# Reshaping an antibody interface with a bacterial acylphosphatase

The target is a bacterial acylphosphatase, a small enzyme that hydrolyzes acyl phosphates. The site is an arginine-rich face of its beta sheet, together with adjoining loops.

Target sequence: MTRALVFVRGRVQGVGFRWWTRARALELGLVGHARNMADGRVEVLAQGSPEAVQALVDLLREDPSTRSRPGRVDSVVVQHHAPREGLDGFLER

The binder is an antibody Fv with two chains, VH and VL, each numbered sequentially rather than by an antibody scheme.

Starting design: VH: QVQLVQSGAEVKKPGASVKVSCKASGYTSDDPIIHWVRQAPGQGLEWMGWIDIDSGETNYAQKVQGRVTMTADTSTSTAYMDLRSLRSDDTAVYYCARGLVGSDDSVWGQGTTVTVSS VL: DIVMTQTPLSLSVTPGQPASISCKSSQSLERFEGTYDLYWYLQKPGQPPQLLIYEASNRASGVPDRFSGSGSGTDFTLKISRVEAEDVGIYYCMQGLEVPITFGQGTKVEIK

Structure prediction before any mutation:
């Protein structure tokens, strides 16, 4: 079990990026959220198996996207955090 | 290190437009977002929006939506804020800022005074 | 829009004494587990604002340790342990959780 807080910069707000991220996260069995930040970034919180978390990070980083990722991703920064119990679902925020 | 240098003061009549520039020099940041914030005389700070100077994407405060256009020249690392249909309550100092939010370091321009009077 | 309310609006302090400024938001500023998108800025006379505290409790680069931020949820405090002459100006809290970014009314700090 691992937990990552991922900051994505680029053309990622208002283009369906959070919805797309949630769809991929749910396919991977991840819990967390994708949230618009006031500085134009999207914050992606993902918790699950190390393999699933890394798979989501890889999908956010790949260029070009193999999964029809909307918008444009210019950078991805990952911070690791201790896992937490009692989390459920993956939300767009 | 990083400096934001703004264009000079402007005096305008109601109904006119103003365009303020904000040039980044000494630039080494990977954060392309420039925020615009204004301050009326004796008043607090009001966020107007941001522009991504690499892509030209914008987000405007609802209060100025329809009257503001933010643009950028990526070759010169310069952001512009164009405010149209000026009213007397647009009289303010206009600031550009990098790292307004989401950063441990914030850089502001020196401010541009815009005076709107009949 | 998130409304930011500062108290007091004006503060007159004897040099070397502590000062405390309160900021209350109309809704929680929690972005992520103990991380609050609350910022403190100081605008010295004739200058643009400068960042003092980011994410409620972290001092910005170059900021003296006499400045500290605390709080959670909707209630935040900036403290100056010993006010110096160079600390004169107007202090603003700002929320960075959602657009539009909004500021408190400001607290003017003077030396008496």
């Amino acid at each position: 079990m691992t937990r990552a807080l991922v900051f994505v910069r680029g053309r990622v707000q208002g283009v369906g990026f959070r919805w797309w991220t949630r769809a991929r996260a749910l396919e991977l069995g991840l819990v967390g959220h994708a949230r618009n930040m006031a500085d134009g970034r999207v914050e992606v919180l993902a918790q699950g198996s190390p393999e699933a978390v890394q798979a989501l990070v890889d999908l956010l980083r790949e260029d070009p996207s193999t999964r029809s990722r909307p918008g444009r991703v210019d950078s991805v920064v990952v911070q690791h955090h201790a896992p937490r119990e009692g989390l459920d679902g993956f939300l767009e925020r | 290190q990083v400096q934001l240098v703004q264009s000079g003061a402007e005096v305008k009549k109601p109904g006119a437009s103003v365009k303020v520039s904000c040039k980044a020099s000494g630039y080494t940041s990977d954060d392309p977002i420039i925020h615009w914030v204004r301050q009326a005389p004796g008043q607090g700070l009001e966020w107007m929006g941001w522009i991504d100077i690499d892509s030209g994407e914008t987000n405007y405060a609802q209060k100025v939506q329809g009257r503001v256009t933010m643009t950028a020249d990526t070759s010169t690392s310069t952001a512009y804020m164009d405010l149209r249909s000026l009213r007397s309550d647009d009289t303010a100092v206009y600031y550009c800022a990098r790292g307004l939010v989401g950063s441990d370091d914030s850089v502001w321009g020196q401010g541009t005074t815009v005076t709107v009077s009949s | 829009d998130i409304v930011m309310t500062q108290t007091p609006l004006s503060l007159s302090v004897t040099p070397g004494q502590p000062a405390s400024i309160s900021c209350k938001s109309s809704q929680s500023l929690e972005r992520f587990e103990g991380t609050y998108d609350l910022y403190w800025y100081l605008q010295k006379p004739g200058q643009p604002p400068q960042l003092l505290i980011y994410e409620a409790s972290n001092r910005a680069s170059g900021v003296p340790d006499r400045f500290s931020g605390s709080g959670s949820g909707t209630d935040f405090t900036l403290k100056i342990s010993r006010v110096e002459a160079e600390d004169v100006g107007i202090y603003y809290c700002m929320q960075g959780l959602e657009v539009p970014i909004t500021f408190g009314q400001g607290t003017k700090v003077e030396i008496k």

All structures here are computed, not measured, as is every verdict on whether binding rises, falls or holds. Each trial modifies the running best, initially the starting design, and replacements carry forward only where stated.

## Trial 1: VL Arg31Lys, Phe32Val and Glu98Arg

Problem: In CDR-L1, VL Arg31 salt-bridges target Glu43, lies against Met37 and makes a backbone hydrogen bond to Arg35. VL Phe32 rests on target Arg3, Leu5, Leu45 and His81, while VL Glu98 in CDR-L3 grazes target Ala38. How would these replacements change the interaction?

Solution: They are predicted to weaken it greatly. No reliable pose emerges. Lysine may lack the geometry of arginine's salt bridge, and valine offers less packing surface than a ring.

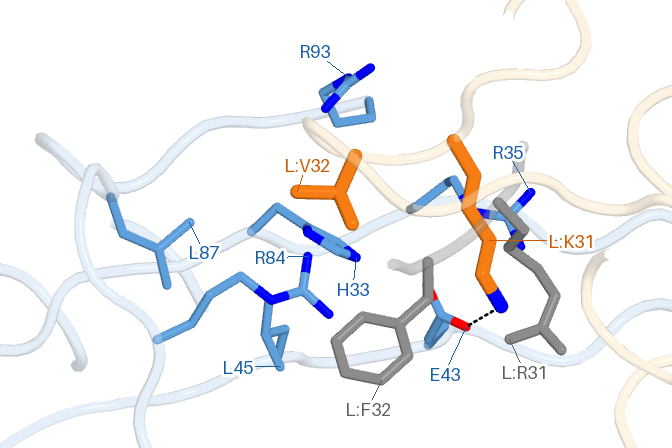
VL Arg31Lys and Phe32Val near target Arg35, Glu43 and Leu45, with old side chains gray, new ones orange and target residues blue. Each close-up shows one of several predicted models, with close polar atoms joined by dashes; the description keeps to bonds found in a majority of the models.

## Trial 2: VL Arg31Leu and Glu98Leu

Problem: VL Arg31 pairs with target Glu43, and VL Glu98 skims target Ala38. Is making both leucine neutral for binding?

Solution: No, it is predicted to be highly detrimental. The binder's placement becomes uncertain, plausibly because leucine cannot form the salt bridge.

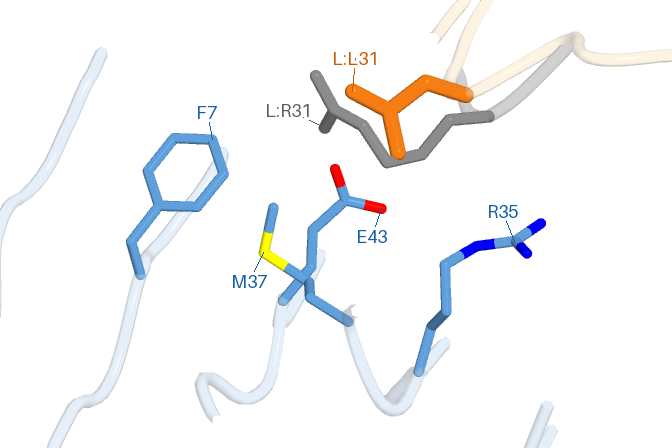
VL Arg31Leu, overlaid on the earlier pose, near target Met37 and Glu43.

## Trial 3: VH Val101Tyr and VL Arg31Tyr

Problem: VH Val101 in CDR-H3 sits against target loop residues Ala38 and Asp39, while VL Arg31 engages target Glu43. Does this variant weaken or strengthen the association?

Solution: It sharply weakens the modelled association, leaving no dependable pose. One tyrosine may crowd the loop, while the other removes a charge pair.

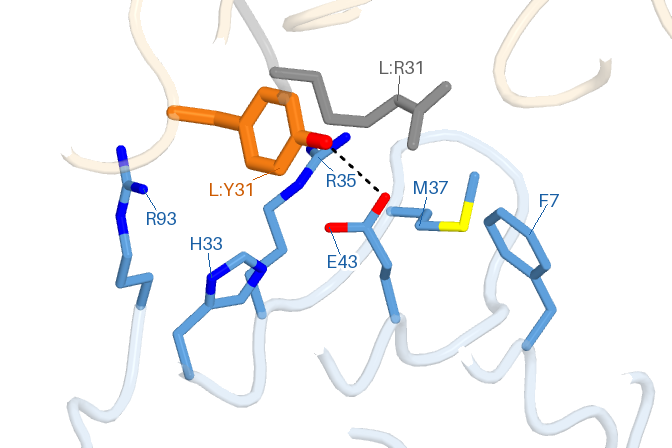
VL Arg31Tyr near target Arg35, Met37 and Glu43.

## Trial 4: VL Phe32Leu and Glu98Asp

Problem: VL Phe32 covers target Leu5 and Leu45, whereas VL Glu98 hardly reaches target Ala38. Would this variant bind better or worse than the running best?

Solution: Far worse, by prediction, with no trustworthy pose. Both replacements look conservative, but leucine may be a poor substitute for a broad, flat ring.

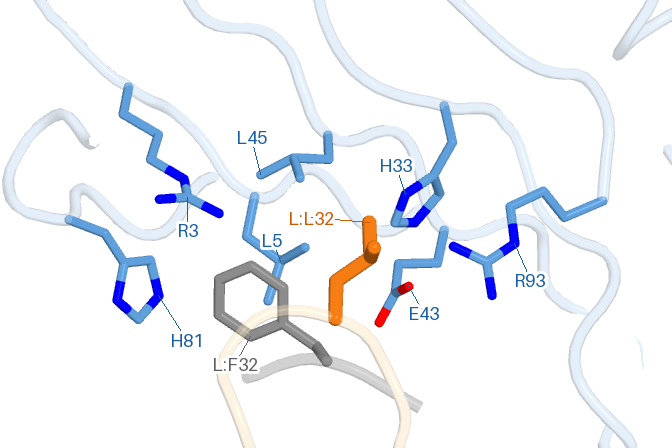
VL Phe32Leu, overlaid on the earlier pose, near target Leu5, Leu45 and His81.

## Trial 5: VH Ile33His and VL Arg31Glu

Problem: VH Ile33 in CDR-H1 brushes target Arg9 and Asp39, and VL Arg31 offsets the charge of target Glu43. How would these replacements change the interaction?

Solution: They are expected to weaken it severely. The pose is unresolved, and the charge reversal probably turns attraction into repulsion.

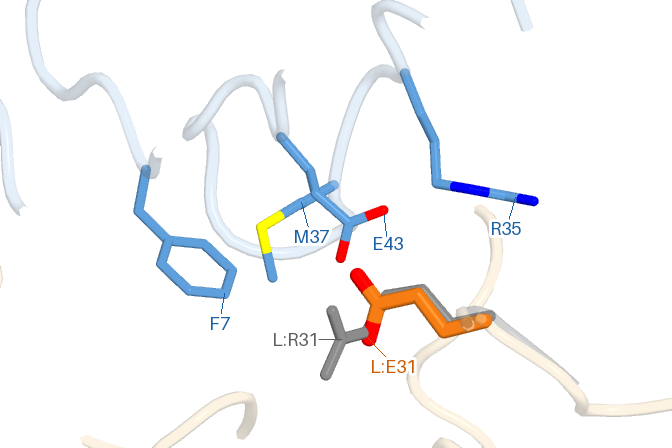
VL Arg31Glu, overlaid on the earlier pose, near target Arg35 and Glu43.

## Trial 6: VH Ile33Leu and VL Glu33Asp

Problem: VH Ile33 lightly touches target Arg9 and Asp39, while VL Glu33 in CDR-L1 salt-bridges target Arg3 and Arg84. Are these modest replacements neutral?

Solution: No, computed binding suffers greatly, and no firm pose remains. Aspartate keeps the charge but may be too short to reach both arginines.

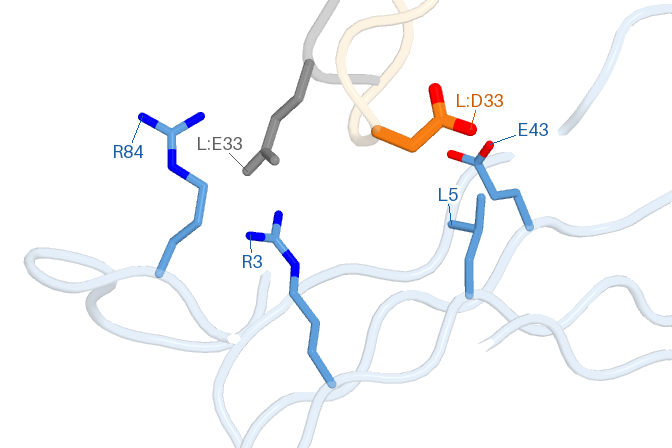
VL Glu33Asp, overlaid on the earlier pose, near target Arg3 and Arg84.

## Trial 7: VH Val101Asp, VL Leu97Met and VL Glu98Asp

Problem: VH Val101 leans on target Ala38 and Asp39. In CDR-L3, VL Leu97 grazes target Arg35 and, like VL Glu98, target Ala38. Does this variant weaken or strengthen the association?

Solution: It greatly weakens the predicted association. There is no reliable pose to inspect, but an acid beside target Asp39 could be repelled.

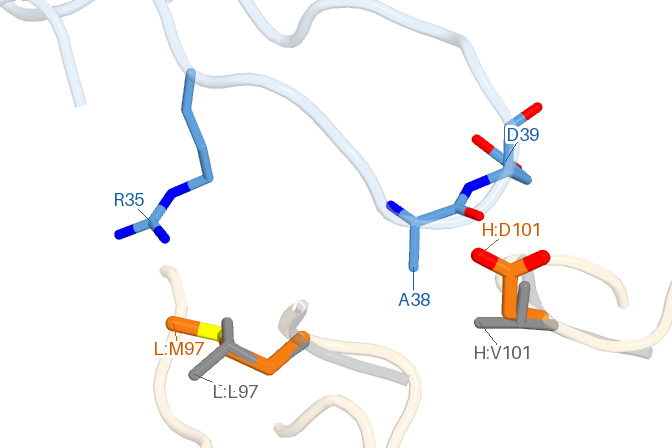
VH Val101Asp and VL Leu97Met, overlaid on the earlier pose, near target Arg35, Ala38 and Asp39.

## Trial 8: VH His35Arg, VL Glu33Ala and VL Ile101Leu

Problem: VH His35 in CDR-H1 skims target Ala38 and Asp39. VL Glu33 bridges target Arg3 and Arg84, and VL Ile101 in CDR-L3 presses against target Ala38. Would this variant bind better or worse?

Solution: Predicted binding is far worse, with the placement uncertain. Alanine cannot form salt bridges, and the other replacements may disturb the fit around the target loop.

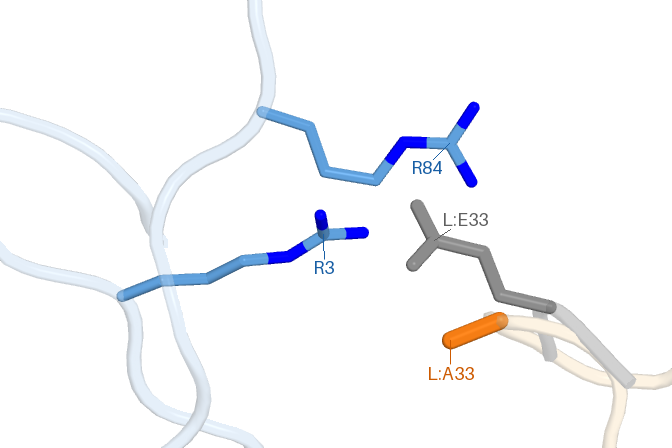
VL Glu33Ala, overlaid on the earlier pose, near target Arg3 and Arg84.

## Trial 9: VH Glu57Tyr, VL Glu30Tyr and VL Ile101Phe

Problem: VH Glu57 in CDR-H2 salt-bridges target Arg11, VL Glu30 in CDR-L1 brushes target Arg35, and VL Ile101 contacts target Ala38. How would aromatic replacements change the interaction?

Solution: They are predicted to weaken it drastically, without a credible pose. Losing acids near an arginine-rich surface may hurt, as may extra bulk beside target Ala38.

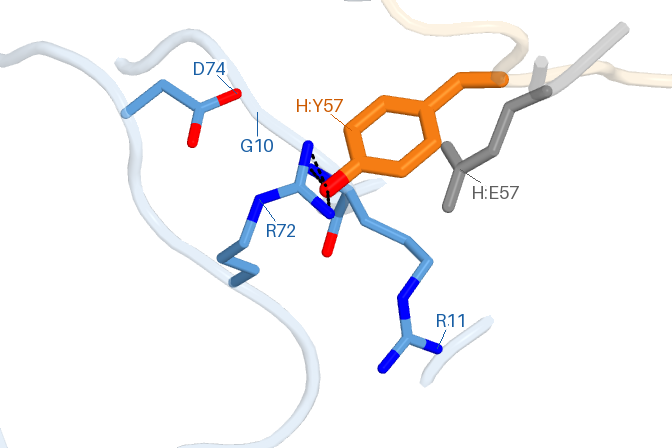
VH Glu57Tyr near target Arg11, Arg72 and Asp74.

## Trial 10: VH Ser55Asn, VL Arg31Lys and VL Phe32Met

Problem: VH Ser55 in CDR-H2 just reaches target Arg72. VL Arg31 pairs with target Glu43, and VL Phe32 covers target Leu5 and Leu45. Is this combination neutral for binding?

Solution: No, it is computed to be very harmful, and the pose is unreliable. Preserving charge and hydrophobicity in CDR-L1 may not suffice when shape changes.

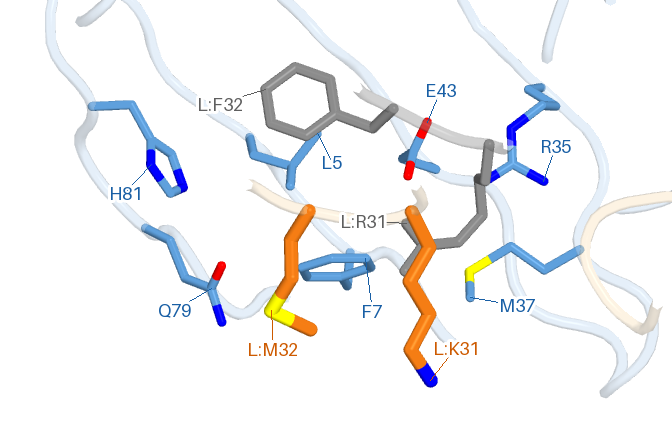
VL Arg31Lys and Phe32Met near target Leu5, Met37 and Glu43.

## Trial 11: VH Pro32Tyr, Ser55Tyr and Glu57Asp

Problem: VH Pro32 in CDR-H1 rests on target Arg9, VH Ser55 grazes target Arg72, and VH Glu57 pairs with target Arg11. Does this variant weaken or strengthen the association?

Solution: Neither, as predicted binding is about the same. VH Tyr32 has no lasting contact, but VH Tyr55 lies against target Arg72 and Asp74. VH Asp57 touches target Arg11 and salt-bridges Arg72, while VH Asp52 nears the like-charged target Asp74. Gains and losses may cancel.

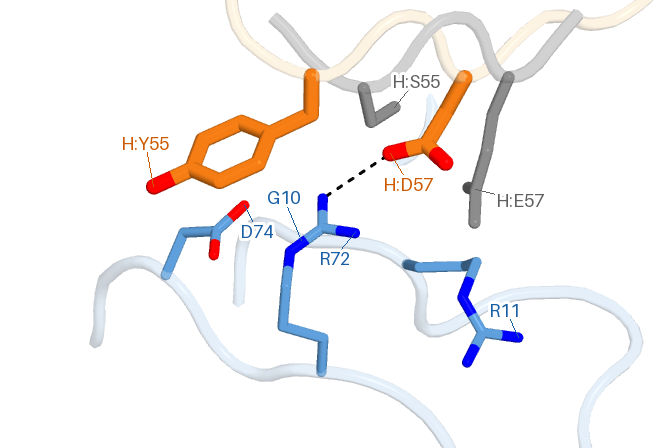
VH Glu57Asp and Ser55Tyr near target Arg11, Arg72 and Asp74.

## Trial 12: VH Gly102Ser and VL Val99Ala

Problem: VH Gly102 in CDR-H3 makes a backbone hydrogen bond to target Arg41, and VL Val99 in CDR-L3 sits against target Ala38. Would this variant bind better or worse than the running best?

Solution: Far better, by prediction, and both replacements carry forward. VH Ser102 only brushes target Met37 and Arg41, and VL Ala99 skims target Ala38. Elsewhere, VH Trp50 gains packing against target Asp39 and VH Glu57 a salt bridge to target Arg72, although VH Asp52 approaches target Asp74.

VL Arg31 loses its hydrogen bond to target Arg35 and its packing against Met37, and VL Phe32 leaves target Arg3. The binder may settle differently, but the contacts do not clearly explain so large a gain.

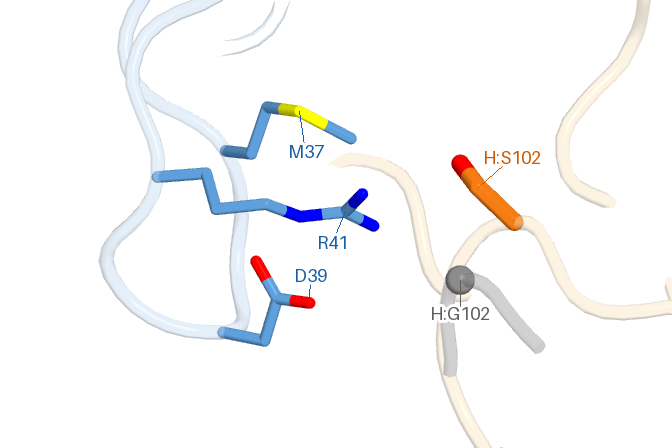
VH Gly102Ser near target Met37, Asp39 and Arg41.

## Trial 13: VH Val101Arg and VL Phe32Met

Problem: VH Val101 still meets target Ala38 and Asp39, and VL Phe32 covers target Leu5, Leu45 and His81. How would these replacements change the interaction?

Solution: They are expected to weaken it greatly. No convincing pose emerges, perhaps because long, flexible side chains cannot reproduce the fit of valine and phenylalanine.

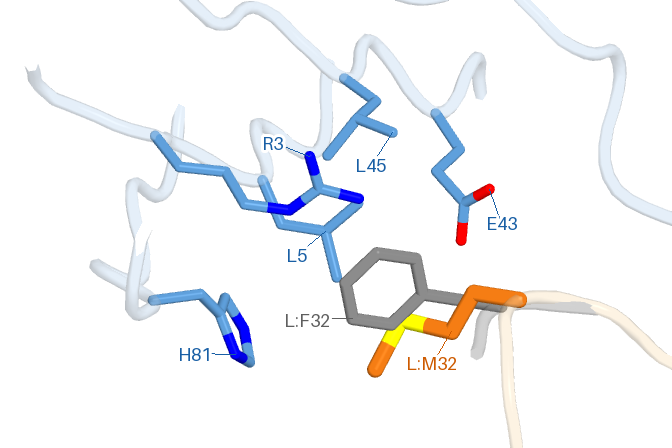
VL Phe32Met, overlaid on the earlier pose, near target Leu5, Leu45 and His81.

## Trial 14: VL Glu30Leu and Phe32Tyr

Problem: VL Glu30 now has no persistent contact, while VL Phe32 rests on target Leu5, Leu45 and His81. Is this pair neutral for binding?

Solution: Yes, it is predicted to be roughly neutral. VL Tyr32 lies against target Leu5, His33 and Glu43. VL Leu30 and Arg31 gain backbone hydrogen bonds to target Arg93, and VL Asp37 salt-bridges target Arg35. These additions may offset the ring's departure from target Leu45 and His81.

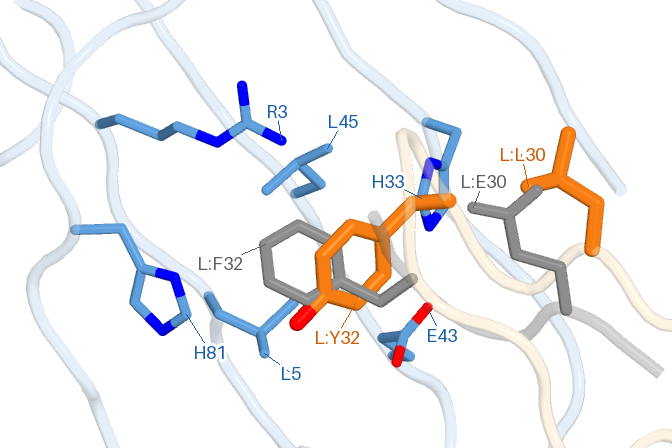
VL Phe32Tyr and Glu30Leu, shown with target Leu5, His33 and Glu43.

## Trial 15: VH Pro32Val and VL Phe32Tyr

Problem: VH Pro32 leans on target Arg9, and VL Phe32 on target Leu5, Leu45 and His81. Does this variant weaken or strengthen the association?

Solution: It weakens the computed association. VH Val32 keeps the contact with target Arg9, whose salt bridge passes from VH Asp31 to VH Asp52. VH His35 meets target Asp39, and VL Asp37 pairs with target Arg35. VL Tyr32 again sits on target Leu5, His33 and Glu43. Its hydroxyl may draw the ring off the hydrophobic patch, this time without VL Leu30 to compensate.

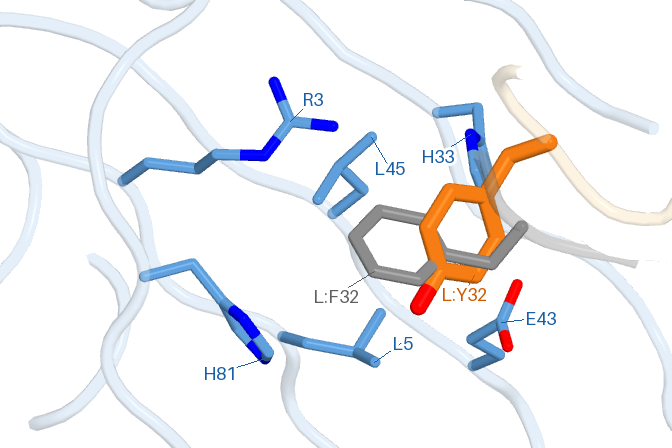
VL Phe32Tyr near target Leu5, His33, Glu43 and Leu45.

## Trial 16: VH Pro32Val, VL Glu30Leu and VL Thr35Val

Problem: VH Pro32 touches target Arg9, while VL Glu30 and Thr35 in CDR-L1 make no stable target contacts. Would this variant bind better or worse than the running best?

Solution: It is predicted to bind better, and all three replacements carry forward. VH Val32 rests on target Arg9, which again trades VH Asp31 for VH Asp52. VL Leu30 and Arg31 form backbone hydrogen bonds to target Arg93, and VL Val35 remains without a steady partner. These bonds may outweigh the packing lost between VL Arg31 and target Glu43 and between VL Glu33 and target Arg84, though no single replacement can take the credit.

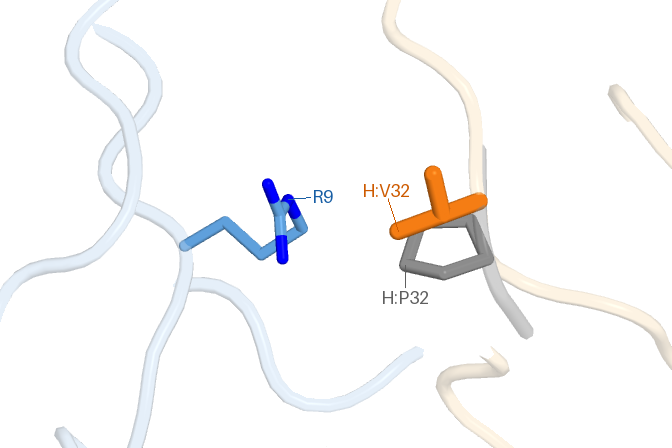
VH Pro32Val beside target Arg9.

## Trial 17: VL Arg31Tyr and Leu97Met

Problem: VL Arg31 salt-bridges target Glu43 and makes a backbone hydrogen bond to Arg93, but lies near the positive target Arg35. VL Leu97 has a backbone hydrogen bond to that same Arg35. How would these replacements change the interaction?

Solution: They would greatly weaken the modelled interaction, leaving the pose uncertain. Losing the salt bridge probably costs more than easing the repulsion saves.

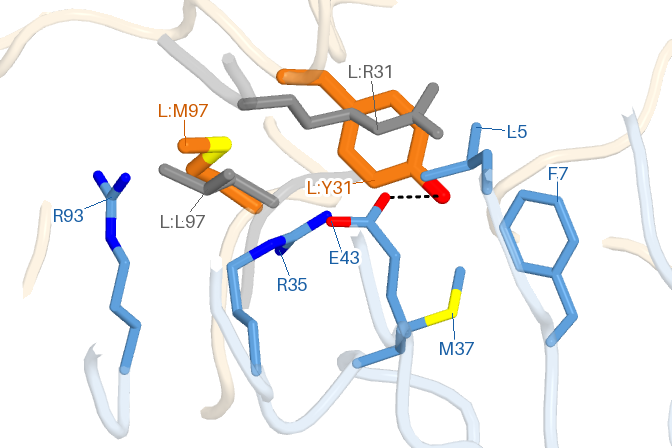
VL Arg31Tyr and Leu97Met near target Arg35, Glu43 and Arg93.

## Trial 18: VH His35Tyr, VH Ser102Gly and VL Ala99Leu

Problem: VH His35 grazes target Asp39, and VH Ser102 skims target Phe7, Arg35, Met37 and Arg41. VL Ala99 now fits against target Ala38. Is this combination neutral for binding?

Solution: No, it is predicted to be highly detrimental, with no dependable pose. Glycine at VH 102 allows a pose in the starting design, so crowding of the target loop by tyrosine or leucine may contribute.

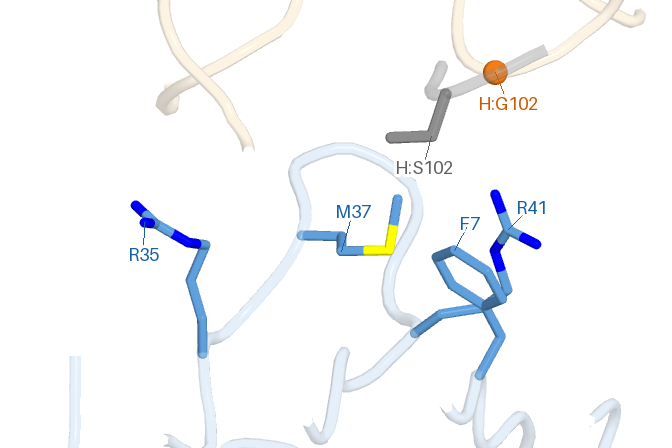
VH Ser102Gly near target Phe7, Arg35, Met37 and Arg41.

## The final design

The overall best comes from trial 16 and carries VH Pro32Val and Gly102Ser with VL Glu30Leu, Thr35Val and Val99Ala. Its interface is confidently modelled, and it is predicted to bind far better than the starting design.

Final design: VH: QVQLVQSGAEVKKPGASVKVSCKASGYTSDDVIIHWVRQAPGQGLEWMGWIDIDSGETNYAQKVQGRVTMTADTSTSTAYMDLRSLRSDDTAVYYCARGLVSSDDSVWGQGTTVTVSS VL: DIVMTQTPLSLSVTPGQPASISCKSSQSLLRFEGVYDLYWYLQKPGQPPQLLIYEASNRASGVPDRFSGSGSGTDFTLKISRVEAEDVGIYYCMQGLEAPITFGQGTKVEIK

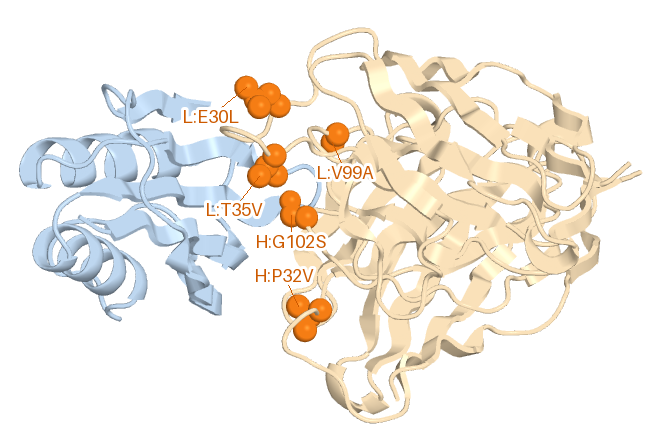
The whole final complex, with the target pale blue, the binder pale orange and side chains that differ from the start as orange spheres.

## What this target wants from a binder

Every trial combines replacements, so preferences at single positions are inferences. In CDR-L1, the predictions favor VL Arg31 to pair with target Glu43, the ring of VL Phe32 over target Leu5 and Leu45, and the long acidic side chain of VL Glu33 toward target Arg3. VL Leu30 accompanies added backbone hydrogen bonds to target Arg93.

Around target Ala38 and Asp39, they favor close packing by VH Trp50, VH Val101 and VL Ile101, with the small VL Ala99 and VH Ser102 nearby. VH Asp52 and Glu57 supply acids for target Arg9 and Arg72, while VH Val32 and Ile33 give target Arg9 a nonpolar surface to rest on.

The predictions argue against replacing VL Arg31 or Glu33, even conservatively, removing the ring at VL 32, or adding bulk or charge beside the target's Ala38 loop.